The target is a HIT domain-containing protein from Actinomycetes.

Target sequence: MFNHEPDGYRCPFCRVLAGIDDEANTQRDIVLRTADAAALIAPRWWPNNHGHVLVVPTAHHENLYDLPDRYGHAVHDVVRRVAVAMRDSYGCDGVSTRQHNEPAGDQDVWHHHVHVFPRYVGDDLHGSTPYERFVPG

Starting binder sequence: MYRVRIRFSDAVERFRRMASLPFPSPEIETSTLRNYLDMDRAREAAGGDETVEIDLDMTDEEFEIFMSV

Predicted structure:
Amino acid sequence: MFNHEPDGYRCPFCRVLAGIDDEANTQRDIVLRTADAAALIAPRWWPNNHGHVLVVPTAHHENLYDLPDRYGHAVHDVVRRVAVAMRDSYGCDGVSTRQHNEPAGDQDVWHHHVHVFPRYVGDDLHGSTPYERFVPG
Amino acid sequence: MYRVRIRFSDAVERFRRMASLPFPSPEIETSTLRNYLDMDRAREAAGGDETVEIDLDMTDEEFEIFMSV
């Protein structure tokens, strides 16, 4: 058994995609939506990689293992489109993607998501600590 | 909202210049990404026409920077 979400899990991605805003995610953060996937400005940012994007299936699937091909393909297509958009709009030097499964794989939200990070020479993404973009100070 | 009629390539160059300002705010970055994606979708809906006419979702400050090139 590789599922870790608790019973009655209040999925933040399902909520924002259903029109429910909160302090972490708002409708304005949704920058692209297709039938099967969506892209959202992330609620937590790394100091040198702010404005990174989370790409999610529009249906609730906890992780990569049981993600139906339909949603996997849709997520990949949106990841590609976002990566190109970042190069063209942020002017970044490159793009990294990351996806995490289970607690040991650093997953902390129980809905499949791919991070798309704008990258810059010397940005130290892996050595830096993220912050909540809406928390003062 | 600001209504514009602009070549897609010109808009991309303006977005890149906005992102390269000495003190770009994270809000400007996310605004440029959103507007880029909206413009790209509008271009596809128009059959790939390089000249795009859309509403840009920008603050007054963002739009002034966008137009100042």

All structures and outcomes here are computational predictions, and none has been confirmed by experiment.

## Variant 1

Tyr36Glu replaces a tyrosine on binder helix 2 that lies against target Ala85, Asp88 and Ser89 and hydrogen-bonds to Asp88. The mutation is predicted to weaken binding greatly. No reliable binding mode emerges, probably because glutamate removes the ring and puts a negative charge beside Asp88.

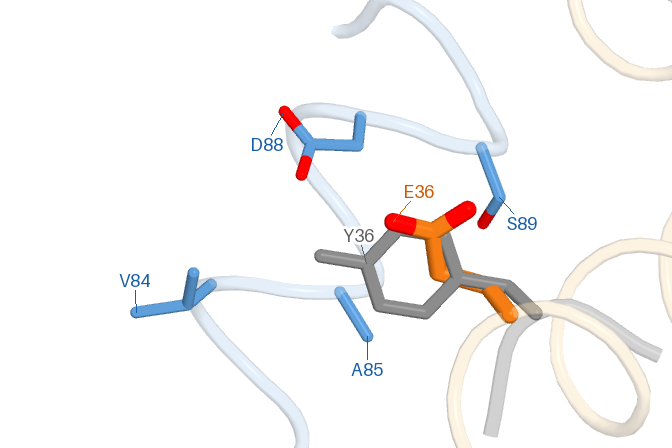
Tyr36Glu near target Ala85, Asp88 and Ser89, with the old side chain gray, the new one orange and target residues blue. Each close-up shows one of several predicted models, with close polar atoms joined by dashes; a bond that most other predictions lack is treated as absent in the text.

## Variant 2

Pro26Asn removes a helix 2 proline that touches target Trp45 and His50, while Tyr36Ile replaces the tyrosine beside target Asp88. The variant is a poorer predicted binder than the parent. Asn26 only grazes His50, and binder Glu29 loses its hydrogen bond to that histidine. Ile36 keeps the tyrosine's neighbors but lacks its hydrogen bond, so either mutation could be responsible.

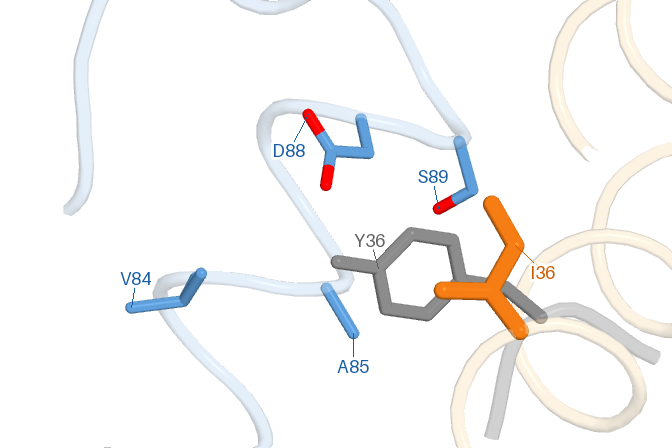
Tyr36Ile beside target Ala85, Asp88 and Ser89.

## Variant 3

Phe15Gly removes a helix 1 ring resting on target Ser89. Arg34Met replaces a helix 2 arginine that contacts target Arg28 and Val31 and hydrogen-bonds to the Arg28 backbone. Together they are expected to reduce affinity sharply. The binder cannot be placed with confidence, perhaps because glycine loosens the helix or methionine cannot supply the hydrogen bond.

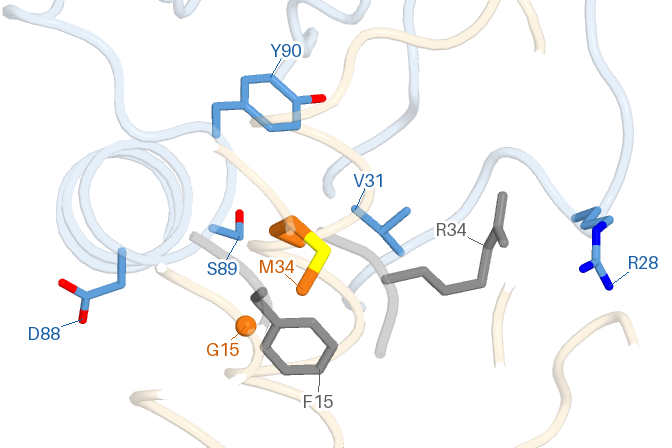
Phe15Gly and Arg34Met overlaid on the parent's pose, near target Arg28, Val31 and Ser89.

## Variant 4

Leu33Ile alters a helix 2 leucine nestled against target Ala85, Met86 and Tyr90. It comes out far behind in the prediction, with no dependable docking. Since hydrophobicity is preserved, shape is the likely cause: isoleucine branches closer to the backbone.

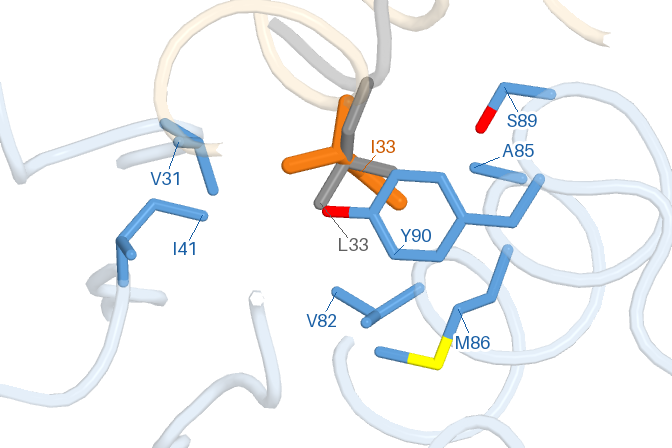
Leu33Ile among target Ala85, Met86 and Tyr90.

## Variant 5

Glu29Phe replaces a helix 2 glutamate that hydrogen-bonds to target His50 and touches Tyr90. The mutation is predicted to strengthen binding, and this variant becomes the parent. Phe29 contacts target Trp45, His50, Gly51 and Tyr90, suggesting that a ring suits this aromatic patch. Elsewhere, binder Thr32 now reaches target Ser89, and binder Leu37 reaches target Arg81.

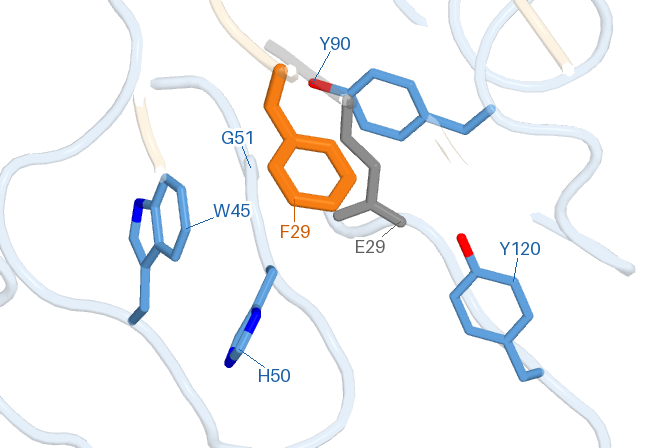
Glu29Phe among target Trp45, His50, Gly51 and Tyr90.

## Variant 6

Asp40Val and Glu44Arg replace two helix 2 acids that form salt bridges with target Arg81. The pair is predicted to destabilize the complex. Neither new residue keeps a consistent contact with the target, and the loss of charge pairing is a plausible cause.

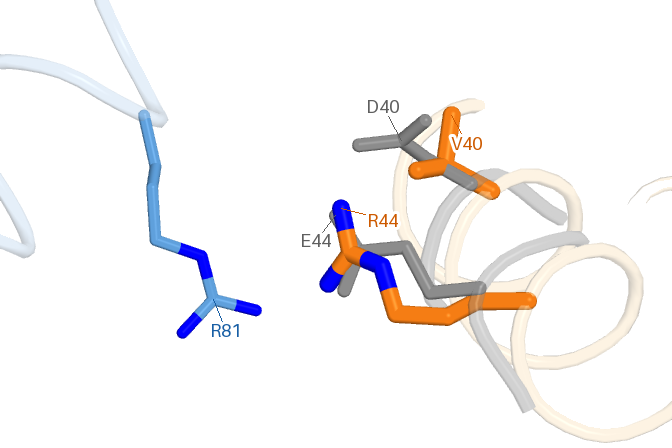
Asp40Val and Glu44Arg near target Arg81.

## Variant 7

Phe29Val removes the ring from the target's aromatic patch, and Thr32Val alters a helix 2 contact with target Ser89. Predicted binding is essentially unchanged, so the parent is retained. Val29 touches only target Tyr90, while Val32 keeps Ser89 and adds Tyr90. Extra packing at position 32 may offset the loss at 29.

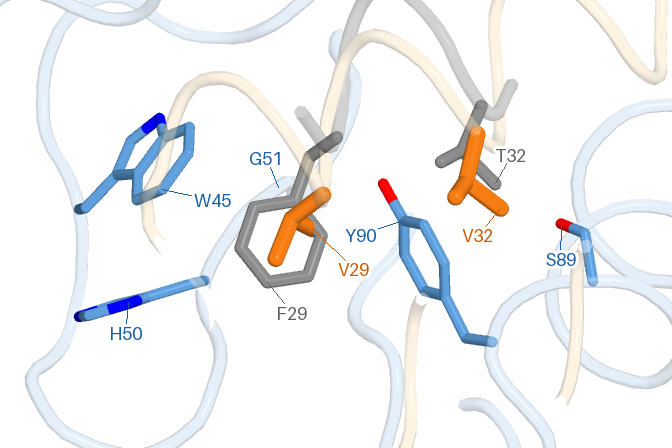
Phe29Val and Thr32Val near target Trp45, His50, Ser89 and Tyr90.

## Variant 8

Phe15Val shrinks the side chain on target Ser89, and Glu44Asn neutralizes a salt-bridge partner of target Arg81. This is a much poorer predicted binder, with no reliable placement. Lost packing, lost charge or the lower helix propensity of both new residues could contribute.

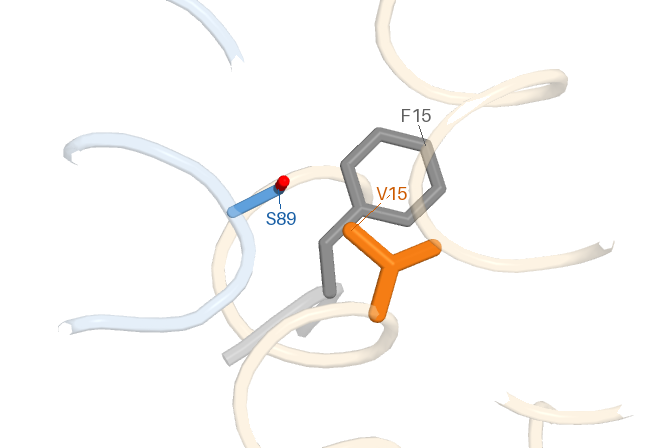
Phe15Val beside target Ser89.

## Variant 9

Tyr36Met replaces the tyrosine hydrogen-bonded to target Asp88, and Arg41Lys shortens a helix 2 residue touching target Leu32. The combination is expected to reduce affinity. Met36 preserves the packing without the hydrogen bond, Lys41 merely brushes target Arg81, and binder Asp40 and Glu44 lose their salt bridges. These polar losses probably account for the decline.

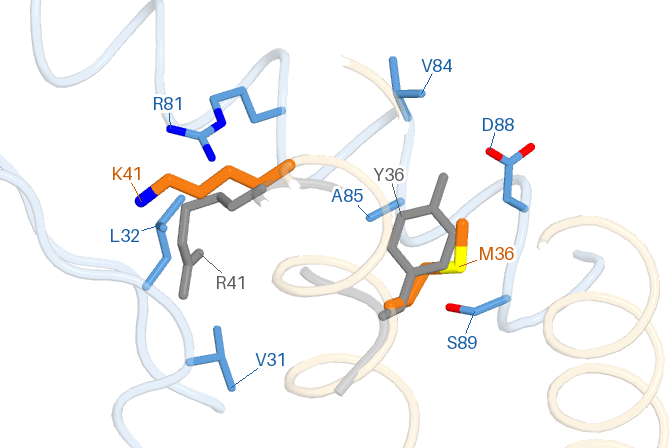
Tyr36Met and Arg41Lys near target Leu32, Arg81, Ala85 and Asp88.

## Variant 10

Thr30Glu changes a helix 2 residue touching target Arg28 and Ile41, while Glu44Asp shortens an acid paired with target Arg81. The variant comes out behind in the prediction. Glu30 gains a salt bridge to Arg28, but both bridges to Arg81 disappear. Aspartate may be too short to reach from position 44.

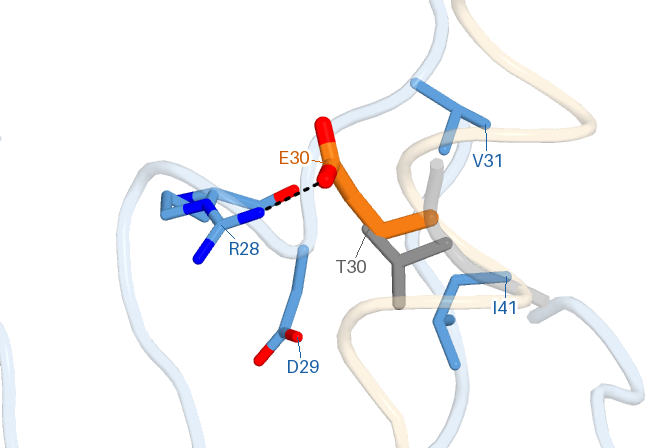
Thr30Glu near target Arg28 and Ile41.

## Variant 11

Arg16Lys replaces a helix 1 arginine that hydrogen-bonds to the backbone of target Arg87 and Asp88 and leans on Asp88 and Ser89. Expected affinity stays about level, and the parent is kept. Lys16 contacts target Asp88 and Gly91, and binder Thr30 gains a hydrogen bond to target Arg133. The arginine's hydrogen bonds thus appear replaceable.

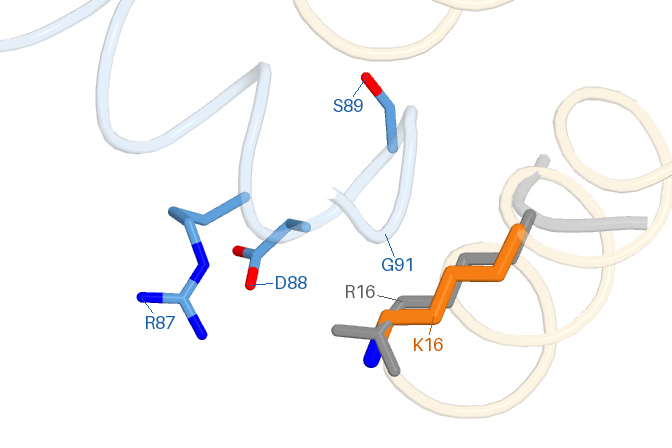
Arg16Lys near target Arg87, Asp88 and Gly91.

## Variant 12

Leu37Ala truncates a helix 2 leucine seated against target Val31, Arg81 and Ala85. It is predicted to destabilize the complex severely. Ala37 scarcely reaches target Val31 and Leu32, and binder Phe15 and Arg16 lose contacts too. Alanine probably leaves a hydrophobic hollow unfilled.

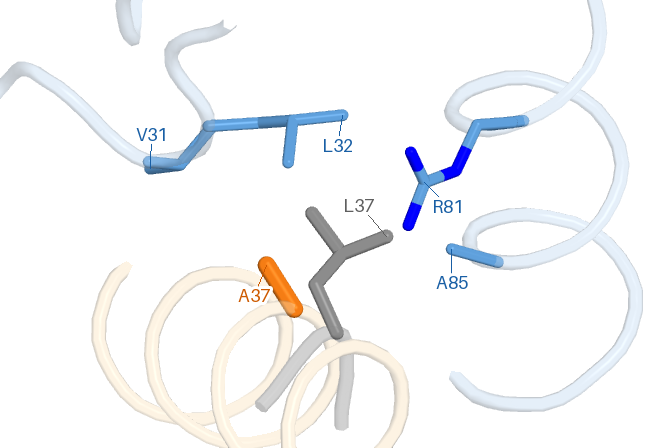
Leu37Ala among target Val31, Leu32, Arg81 and Ala85.

## Variant 13

Phe15Asp puts an acid in place of the ring on target Ser89, and Leu33Phe enlarges the residue against target Ala85 and Tyr90. The variant falls far behind in the prediction and has no convincing bound arrangement. Crowding at position 33 and a charge near target Asp88 are both possible causes.

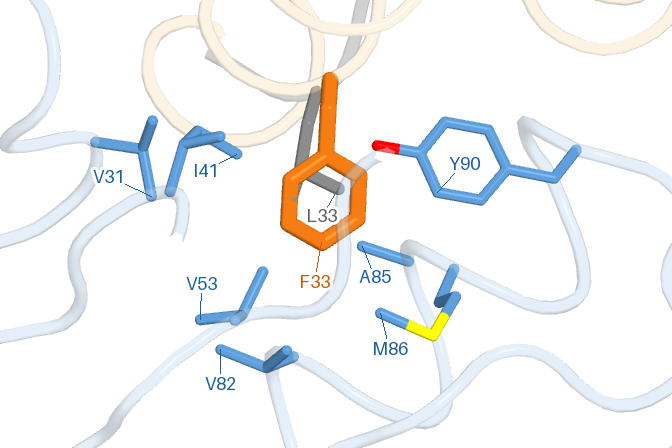
Leu33Phe among target Val31, Ala85, Met86 and Tyr90.

## Variant 14

Arg16Tyr and Arg34Phe replace two arginines that hydrogen-bond to the target backbone, the first at Arg87 and Asp88 and the second at Arg28. The pair is predicted to weaken binding substantially. The binder's placement becomes uncertain, so contacts cannot show which ring is poorly tolerated.

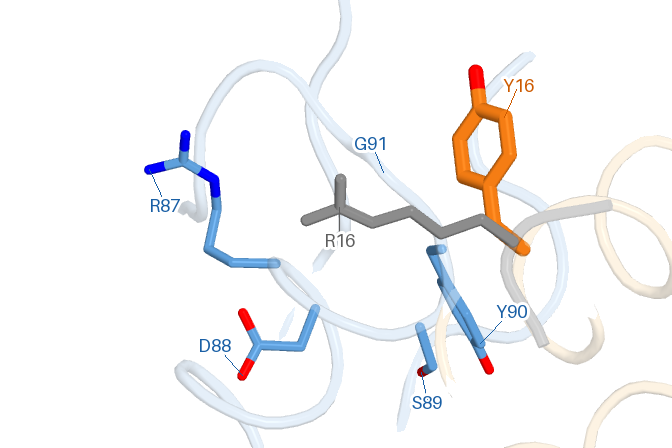
Arg16Tyr near target Arg87, Asp88 and Ser89.

## Variant 15

Tyr36Asp replaces the ring lying along target Ala85, Asp88 and Ser89. The mutation is expected to reduce affinity greatly, and no trustworthy complex results. As with glutamate, lost packing and repulsion from Asp88 are the likely reasons.

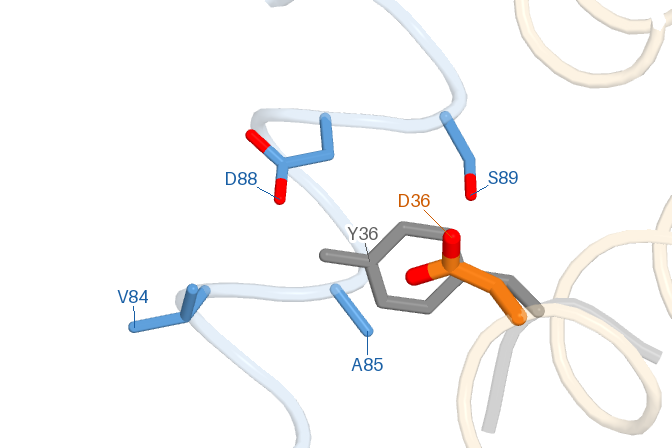
Tyr36Asp beside target Ala85, Asp88 and Ser89.

## Variant 16

Leu33Tyr changes the leucine contacting target Ala85 and Tyr90. The result is a far poorer predicted binder with no well-defined position on the target. Together with the isoleucine and phenylalanine variants, this suggests a snug pocket that matches leucine's size and shape.

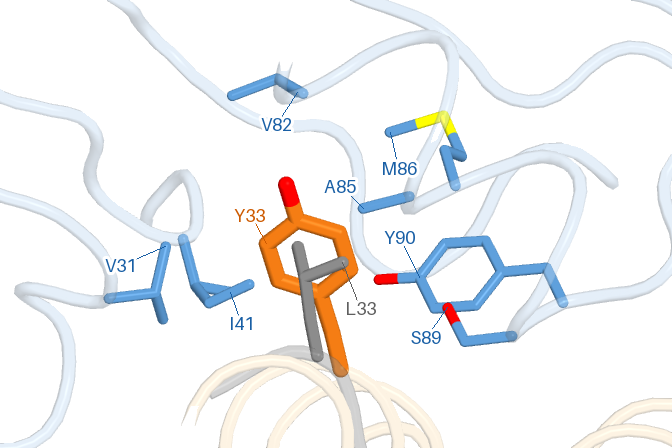
Leu33Tyr among target Val31, Ala85, Met86 and Tyr90.

## Variant 17

Tyr2Arg changes a binder loop residue with no persistent target contact, and Leu37Phe enlarges the residue against target Val31, Arg81 and Ala85. The pair is expected to enhance affinity, and both mutations are kept. Phe37 retains those neighbors and adds target Leu32 and Val82, while binder Ser31 gains a hydrogen bond to target Arg28. Arg2 makes no lasting contact, so fuller packing by Phe37 is the likelier explanation, although neither mutation is tested alone.

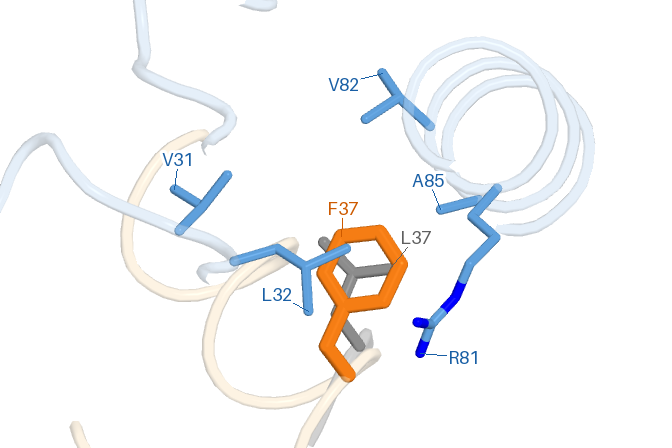
Leu37Phe among target Val31, Leu32, Arg81, Val82 and Ala85.

## Final design

The best design carries Tyr2Arg, Glu29Phe and Leu37Phe. It is a far better predicted binder than the starting sequence, and its interface is modelled with confidence.

Final binder sequence: MRRVRIRFSDAVERFRRMASLPFPSPEIFTSTLRNYFDMDRAREAAGGDETVEIDLDMTDEEFEIFMSV

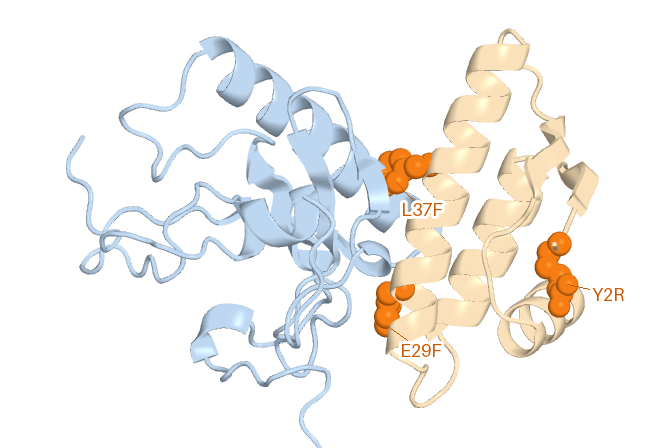
The final complex, with the target pale blue, the binder pale orange and the mutated side chains as orange spheres.

## What the predictions favor

Binder helix 2 carries most of the interface through positions 29, 33, 36 and 37. The predictions favor phenylalanine over glutamate at 29, facing target Trp45, His50 and Tyr90, although valines at both 29 and 32 do about as well. At 33 they favor leucine over isoleucine or an aromatic ring. At 36 they favor tyrosine, which both covers the target helix and hydrogen-bonds to its Asp88. Position 37 calls for a large hydrophobic side chain against target Val31, Leu32 and Val82.

Around this core, arginine and lysine serve similarly at binder position 16. Binder Phe15 and Arg34 are prudent to keep, though they are mutated only alongside other residues. Variants that lose the salt bridges from binder Asp40 and Glu44 to target Arg81 often fall behind, but those bridges are not among the final design's contacts, so their importance is less certain.

The predictions argue most strongly against an acid at binder position 36, a reshaped or enlarged side chain at 33, and a small one at 37.